# A nanobody against a thioredoxin domain-containing protein

The site on this thioredoxin domain-containing protein from Thermofilaceae posed a problem of mixed chemistry. Its loops presented aromatic and aliphatic side chains alongside polar backbone groups, with charged residues nearby. A binder had to cover the greasy surface while offering partners to the polar atoms it shielded from water.

Target sequence: MGVRCVPTVILFKAAHRYIFWCLEVGLLDVSVEQAENYLRSMRVVVLDFYAEWCIPCKAVEEVLDQVSKAFRSSTDVAFLRIDVDRDKRAVERFEVYGLPTVIVFQKGLEVRRFTGVPRNFAIELARLIKSLS

Starting nanobody (VHH): QVQLQESGGGLVQAGGSLRLSCAASGITISNSSLAWYRQTPGKQRERIAIIIPGGIATYVDSVKGRFTISRDDAKNTMYLQMNSLIPEDTAVYYCNLIHFGYGGSDQFWGRGTQVTVSS

Predicted starting complex, target first:
Amino acid sequence: MGVRCVPTVILFKAAHRYIFWCLEVGLLDVSVEQAENYLRSMRVVVLDFYAEWCIPCKAVEEVLDQVSKAFRSSTDVAFLRIDVDRDKRAVERFEVYGLPTVIVFQKGLEVRRFTGVPRNFAIELARLIKSLS
Amino acid sequence: QVQLQESGGGLVQAGGSLRLSCAASGITISNSSLAWYRQTPGKQRERIAIIIPGGIATYVDSVKGRFTISRDDAKNTMYLQMNSLIPEDTAVYYCNLIHFGYGGSDQFWGRGTQVTVSS
């Protein structure tokens, strides 16, 4: 299924075009430093912590892919993920004590933390993001 | 029924070493995070080390360089190697298992083992 695009959006540094607002669909892979940049600039950040060996992390990724599509037209929400094996600083910096972990930030402050794969995760996450936007 | 049993505590002179063990039963630890906490009388229990699945470990500053958390998933056991012990390390040490999975997360605790470091 294709990416949803809106015609008025300018991509960041890659191009400034007037054709479509086609943001990266799904989770953006970032380092700890890159995540900090988003935390300083975005109203809402959804930050997923995962590793390739983490089987239930796949279920979280599917939910985040689904939820991110519901918010693709929003310029206020970013969906990010950090591979804790690729950037081991994440575990200490964000106090990640198990996987999967998803943290939601509003204006750079942690407002909610989901551990494991909670029941009704997609619904709870979508409602939370809407309330913070 | 999940049970965690600590062992290896005792009395040791300052500068000495101890190795704590935490044996788990009723759950396979391989997909769980494992932590050591300690508590002195009149203070809140504090986490001093944690190791997540995959082996990344973090420590509080007061034990970095002296303590090493490790896991042997084949033996369903975790360890805390404590070197260069000082009297301030005197506490009850607790094993903690955190399982993150479908349905959320679960925590389990051992009963604790006393470590006493004499000057």

Residues were numbered sequentially along each chain, not by an antibody scheme. Every structure and outcome here came from a model's prediction of the interface, and none was measured at the bench. Each design was made from the incumbent, the best one up to that point.

## The CDR loops

The first replacement, S105T, altered a CDR3 serine that hydrogen-bonded to target Thr115. Predicted binding was essentially unchanged, and the starting sequence remained the incumbent. Threonine made the same bond, so its extra methyl group apparently mattered little.

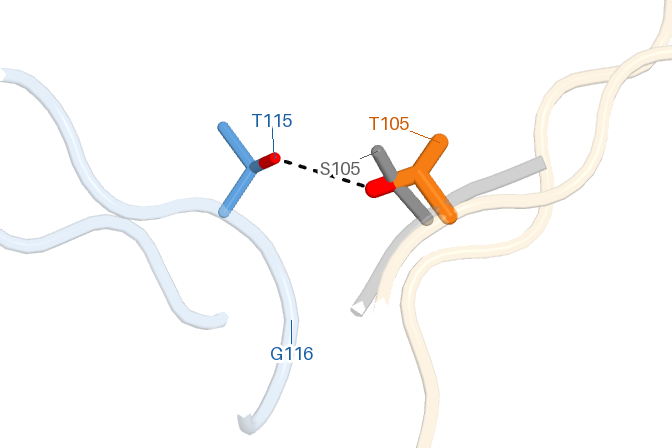
S105T, with the old side chain in gray, the new one in orange, and target Thr115 and Gly116 in blue. The close-ups each come from a single predicted structure, whose polar contacts are dashed; only those that persist from model to model count as bonds in the text.

N31Q/P53W/T58V/Y102W spanned all three loops. Binder Asn31 had no lasting contact, while Pro53 rested on target Trp53, Thr58 on target Glu92, and Tyr102 on target Pro56 and Val117. The calculation favored this design, which became the incumbent.

The binder's new Trp53 reached across the target's own Trp53, Val84, Val91 and the stretch from Val96 to Leu99. Binder Trp102 kept the tyrosine's partners and added target Ala59, Val58 grazed target Val91 and Tyr97, and Gln31 had no steady partner. Elsewhere, binder Ile52 gained target Val91, Ile56 left target Val84 and Val91, and Lys64 lost its salt bridge to target Glu92. Greater burial at binder position 53 was a plausible reason for the gain, but this design could not separate the four replacements.

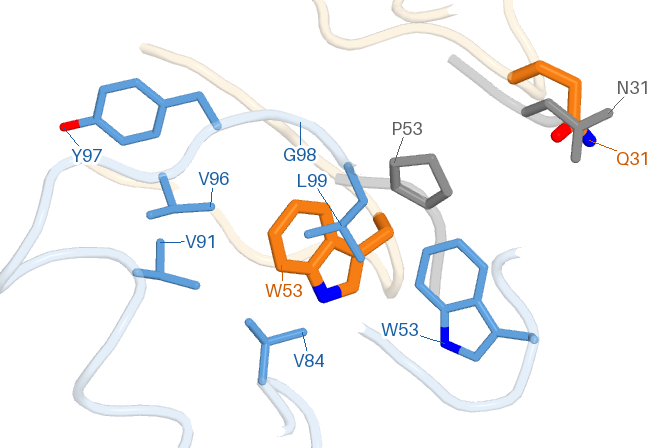
P53W and N31Q, with target residues including Trp53, Val84, Tyr97 and Leu99.

Q107H changed a CDR3 glutamine that made no persistent contact with the target. The modelled interaction became much weaker, and glutamine was kept. Histidine found no partner either, while binder Trp53 lost its contacts with target Val91 and Val96. These shifts did not explain so large a drop.

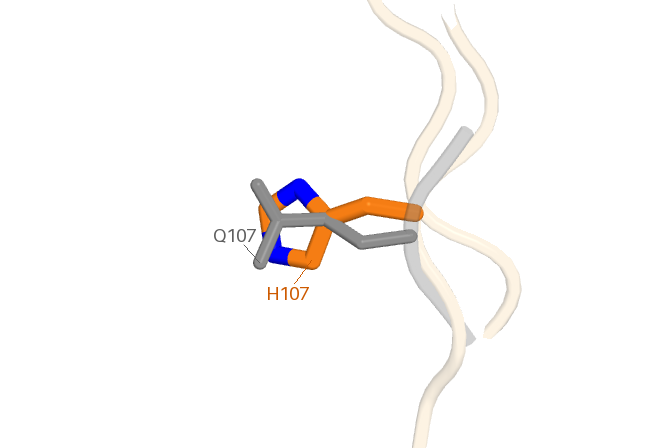
Q107H, with no target residue near enough to be drawn.

## CDR1 and CDR2 around target Tyr97

In CDR1, S33P removed a hydroxyl that bonded to the backbone of target Tyr97. This design was predicted to bind better and took over as incumbent. Proline lay against Tyr97, while binder Trp102 lost touch with target Pro56. Nonpolar packing, perhaps with a stiffer backbone, seemed to be worth more here than the hydrogen bond.

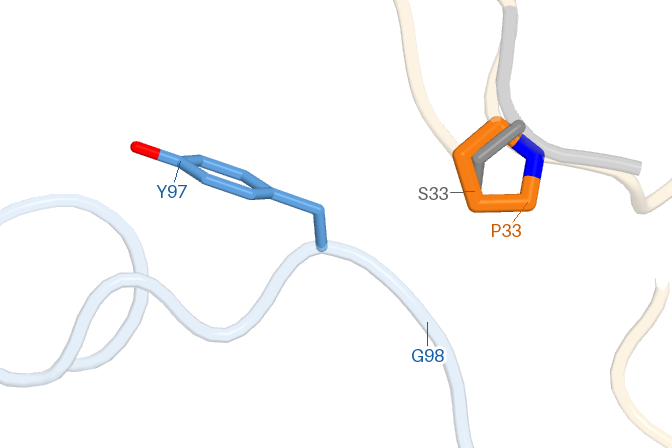
S33P beside target Tyr97 and Gly98.

G54S gave a side chain to a CDR2 glycine that had no regular partner. It outperformed the incumbent in silico and was carried forward. Ser54 only brushed target Asp85, but the neighboring binder Trp53 now hydrogen-bonded to that aspartate, giving up target Val91, Val96 and Tyr97. Binder Pro33 gained target Gly98, and Ile56 settled on target Lys88. The serine probably acted indirectly, adjusting the loop so that the indole NH could meet the aspartate.

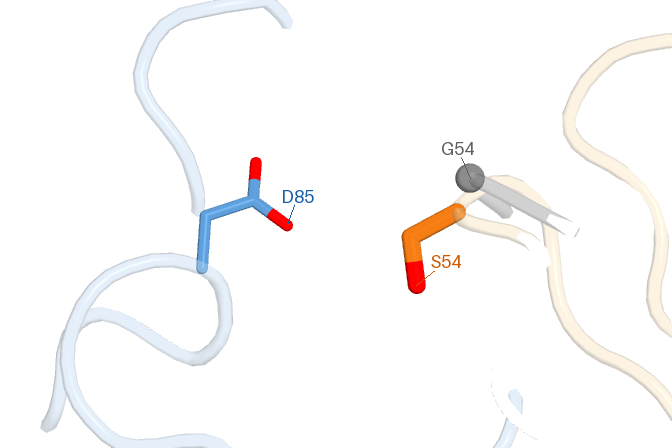
G54S near target Asp85.

## CDR3 and its neighbors along target Gly98 and Val117

F100S replaced a CDR3 ring that lay across target Gly98, Leu99, Thr115 and Gly116. Predicted binding was sharply reduced, so phenylalanine stayed. Serine made only glancing contact with target Leu99, Pro100 and Gly116. Binder Arg47 also lost its hydrogen bond to target Tyr97, and binder Trp53 came off target Gly98. A small polar group presumably could not fill the space between these two target segments.

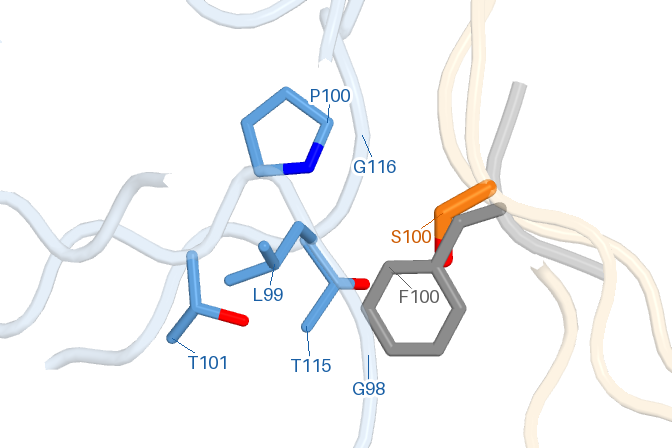
F100S among target Gly98, Leu99, Pro100, Thr115 and Gly116.

I52F/W53L/G103A/S105T altered CDR2 and CDR3 together. Binder Ile52 had touched target Val91 and Tyr97, and binder Trp53 had covered target Trp53, Val84, Gly98 and Leu99 while bonding to Asp85. Gly103 had made a backbone hydrogen bond to target Val117, and Ser105 had bonded to target Thr115. The calculation strongly disfavored the combination, and it was dropped. No reliable binding geometry emerged. S105T had been harmless in the starting sequence, which cast suspicion on the other three without singling one out.

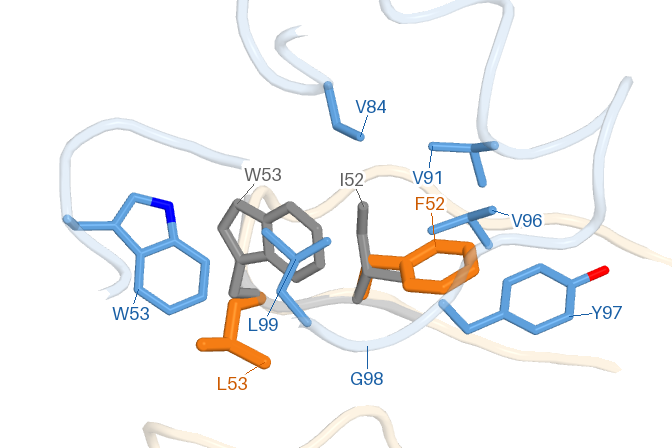
W53L and I52F laid onto the earlier design's pose, with target residues including Trp53, Val84, Val91 and Tyr97.

P33D/F100N/G103F/S105A replaced the proline on target Tyr97 and Gly98, the ring spanning target Leu99 and Thr115, and the glycine and serine bonded to target Val117 and Thr115. This design fell far short of the incumbent in silico and was discarded. Its placement on the target was too uncertain to read contacts from. Polar groups at nonpolar packing positions may have contributed, though no single replacement could be blamed.

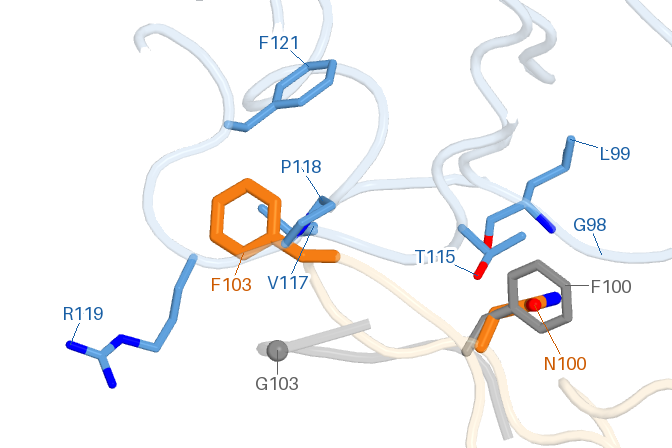
F100N and G103F laid onto the earlier design's pose, with target residues including Leu99, Thr115, Val117 and Arg119.

F100L put an aliphatic side chain where the ring met target Gly98, Leu99, Thr115 and Gly116. It was predicted to bind much worse, and the incumbent stood. Leucine kept those partners except Gly116, and the bond from binder Arg47 to target Tyr97 again disappeared. Taken with F100S, this suggested that hydrophobicity alone was insufficient and that the ring's size or flatness mattered.

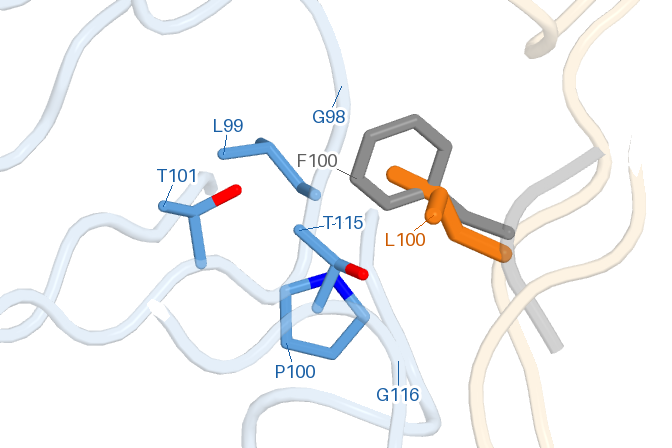
F100L among target Gly98, Leu99, Thr115 and Gly116.

G103D introduced a charge at a binder glycine whose backbone paired with that of target Val117. The modelled interaction held about level, and glycine was retained. Aspartate lost the backbone bond but lay against target Arg119 and formed a salt bridge with it. Binder Trp102 gained target Ile55, and Ser105 packed against target Thr115. The gains seemed only to offset the loss, perhaps because water competes well with surface ion pairs.

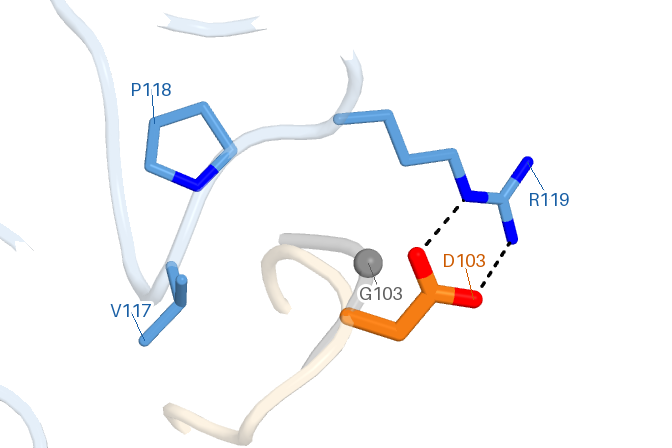
G103D beside target Val117, Pro118 and Arg119.

G101S altered another CDR3 glycine bonded to the main chain of target Val117. Predicted binding fell steeply, and the replacement was rejected. Ser101 merely skimmed target Gly116 and Val117, and the bonds from binder Arg47 to target Tyr97 and from Ser105 to target Thr115 vanished. Binder Trp102 reached target Val60, and Gly104 made a backbone bond to target Gly116. The loop had apparently rearranged, possibly because its earlier shape needed glycine's small size or backbone freedom.

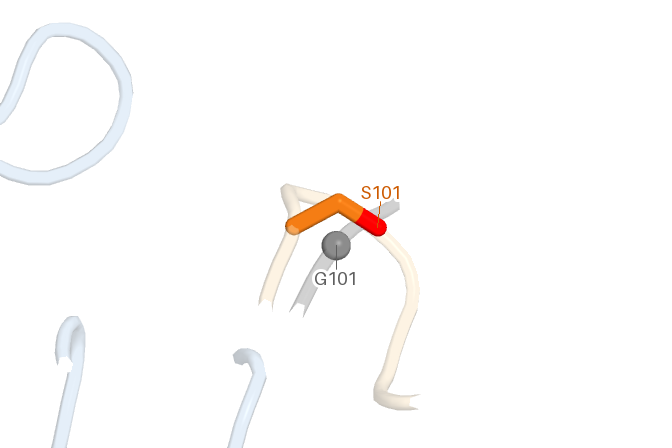
G101S, with no target residue within drawing range.

## Binder position 53 and the flank of CDR3

W53P restored the original proline in place of the indole that covered target Trp53, Val84, Gly98 and Leu99 and bonded to Asp85. The reversion was heavily disfavored by the calculation, so tryptophan remained. Proline only grazed target Tyr97, and binder Gln31 lost a contact it had by then acquired with target Trp53. This isolated the tryptophan's value in the incumbent, which probably came from its reach and its hydrogen-bond donor.

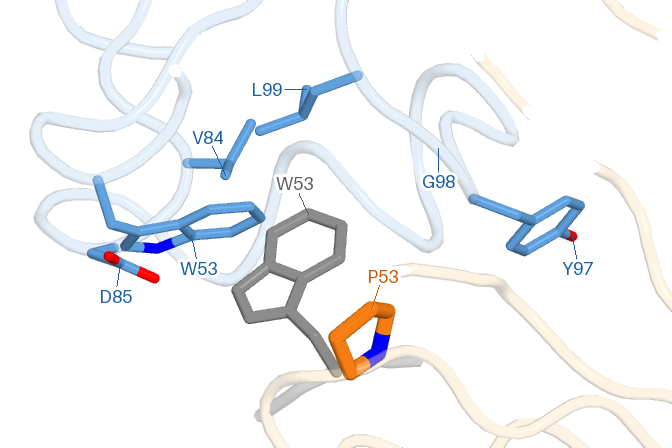
W53P, with target Trp53, Val84, Asp85, Tyr97, Gly98 and Leu99.

S105R exchanged the small hydroxyl side chain bonded to target Thr115 for a long cation. The design underperformed badly in silico and was set aside. It yielded no dependable arrangement of the complex. Since threonine had been tolerated, bulk, charge or the missing hydroxyl could each have been responsible.

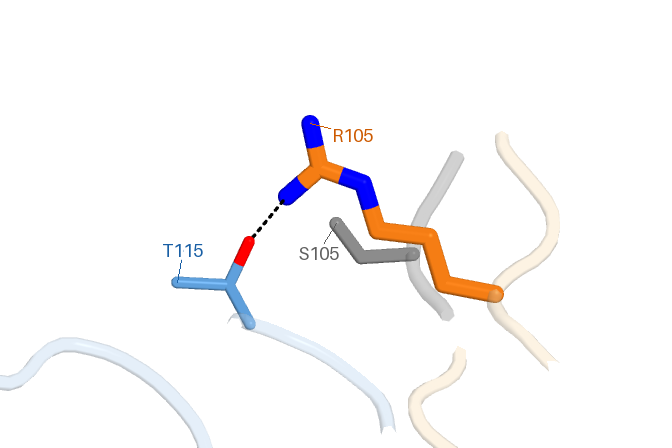
S105R beside target Thr115.

G104H added a ring to a CDR3 glycine that lightly touched the target from Thr115 to Pro118. The modelled interaction became far weaker, leaving the incumbent in place. The nanobody could not be positioned with confidence, so the cause stayed uncertain, but a loop running this close to the target may have had no room for histidine.

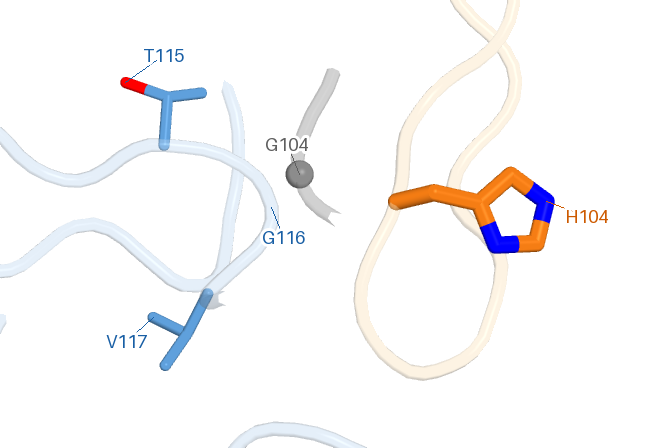
G104H alongside target Thr115, Gly116 and Val117.

W53Y put a phenol where the binder's indole met target Trp53, Val84, Asp85, Gly98 and Leu99. Predicted binding was about the same, and tryptophan was kept. Tyrosine packed against target Trp53 and Asp85 and preserved the hydrogen bond to Asp85, while the other contacts lapsed. Set against the proline result, this suggested that an aromatic ring bearing a donor mattered more than the indole's full footprint.

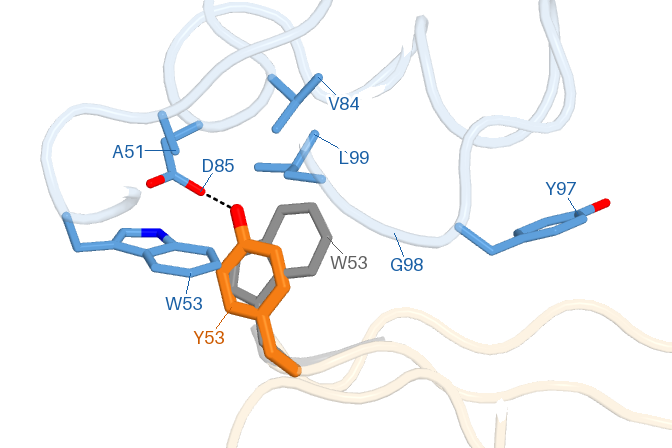
W53Y, with target residues including Trp53, Val84, Asp85 and Leu99.

## The whole interface

The best design overall carried N31Q/S33P/P53W/G54S/T58V/Y102W. It was predicted to bind far better than the starting nanobody, and its interface was modelled with confidence.

Final sequence: QVQLQESGGGLVQAGGSLRLSCAASGITISQSPLAWYRQTPGKQRERIAIIIWSGIAVYVDSVKGRFTISRDDAKNTMYLQMNSLIPEDTAVYYCNLIHFGWGGSDQFWGRGTQVTVSS

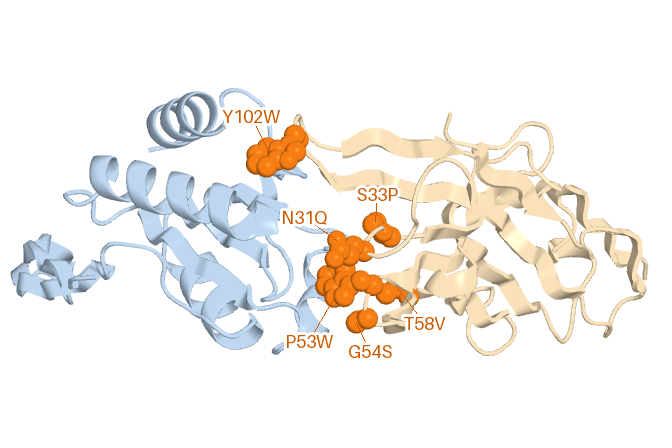
The final complex, with the target in pale blue, the binder in pale orange, and side chains that differ from the start as orange spheres.

The predictions favored two aromatic anchors on the binder. Position 53 suited tryptophan or tyrosine, lying on target Trp53 and bonding to target Asp85. Position 100 suited phenylalanine, bridging the target segments around Leu99 and Thr115. Proline was preferred at binder position 33, where it joined Arg47, Ile50 and Ile52 around target Tyr97, and serine was preferred at 54, probably as support for its neighbor. Binder Gln31, Val58 and Trp102 all touched the target in the end, but none was tested alone.

Along the target from Thr115 to Val117, the predictions favored a slim CDR3, with glycine at 101 and 104 and a small hydroxyl side chain at 105. Binder position 103 accepted aspartate opposite target Arg119, without clear gain. The calculations argued against shrinking either anchor to a nonaromatic residue, adding side chains at 101 or 104, placing arginine at 105 and, for reasons the contacts left open, placing histidine at 107.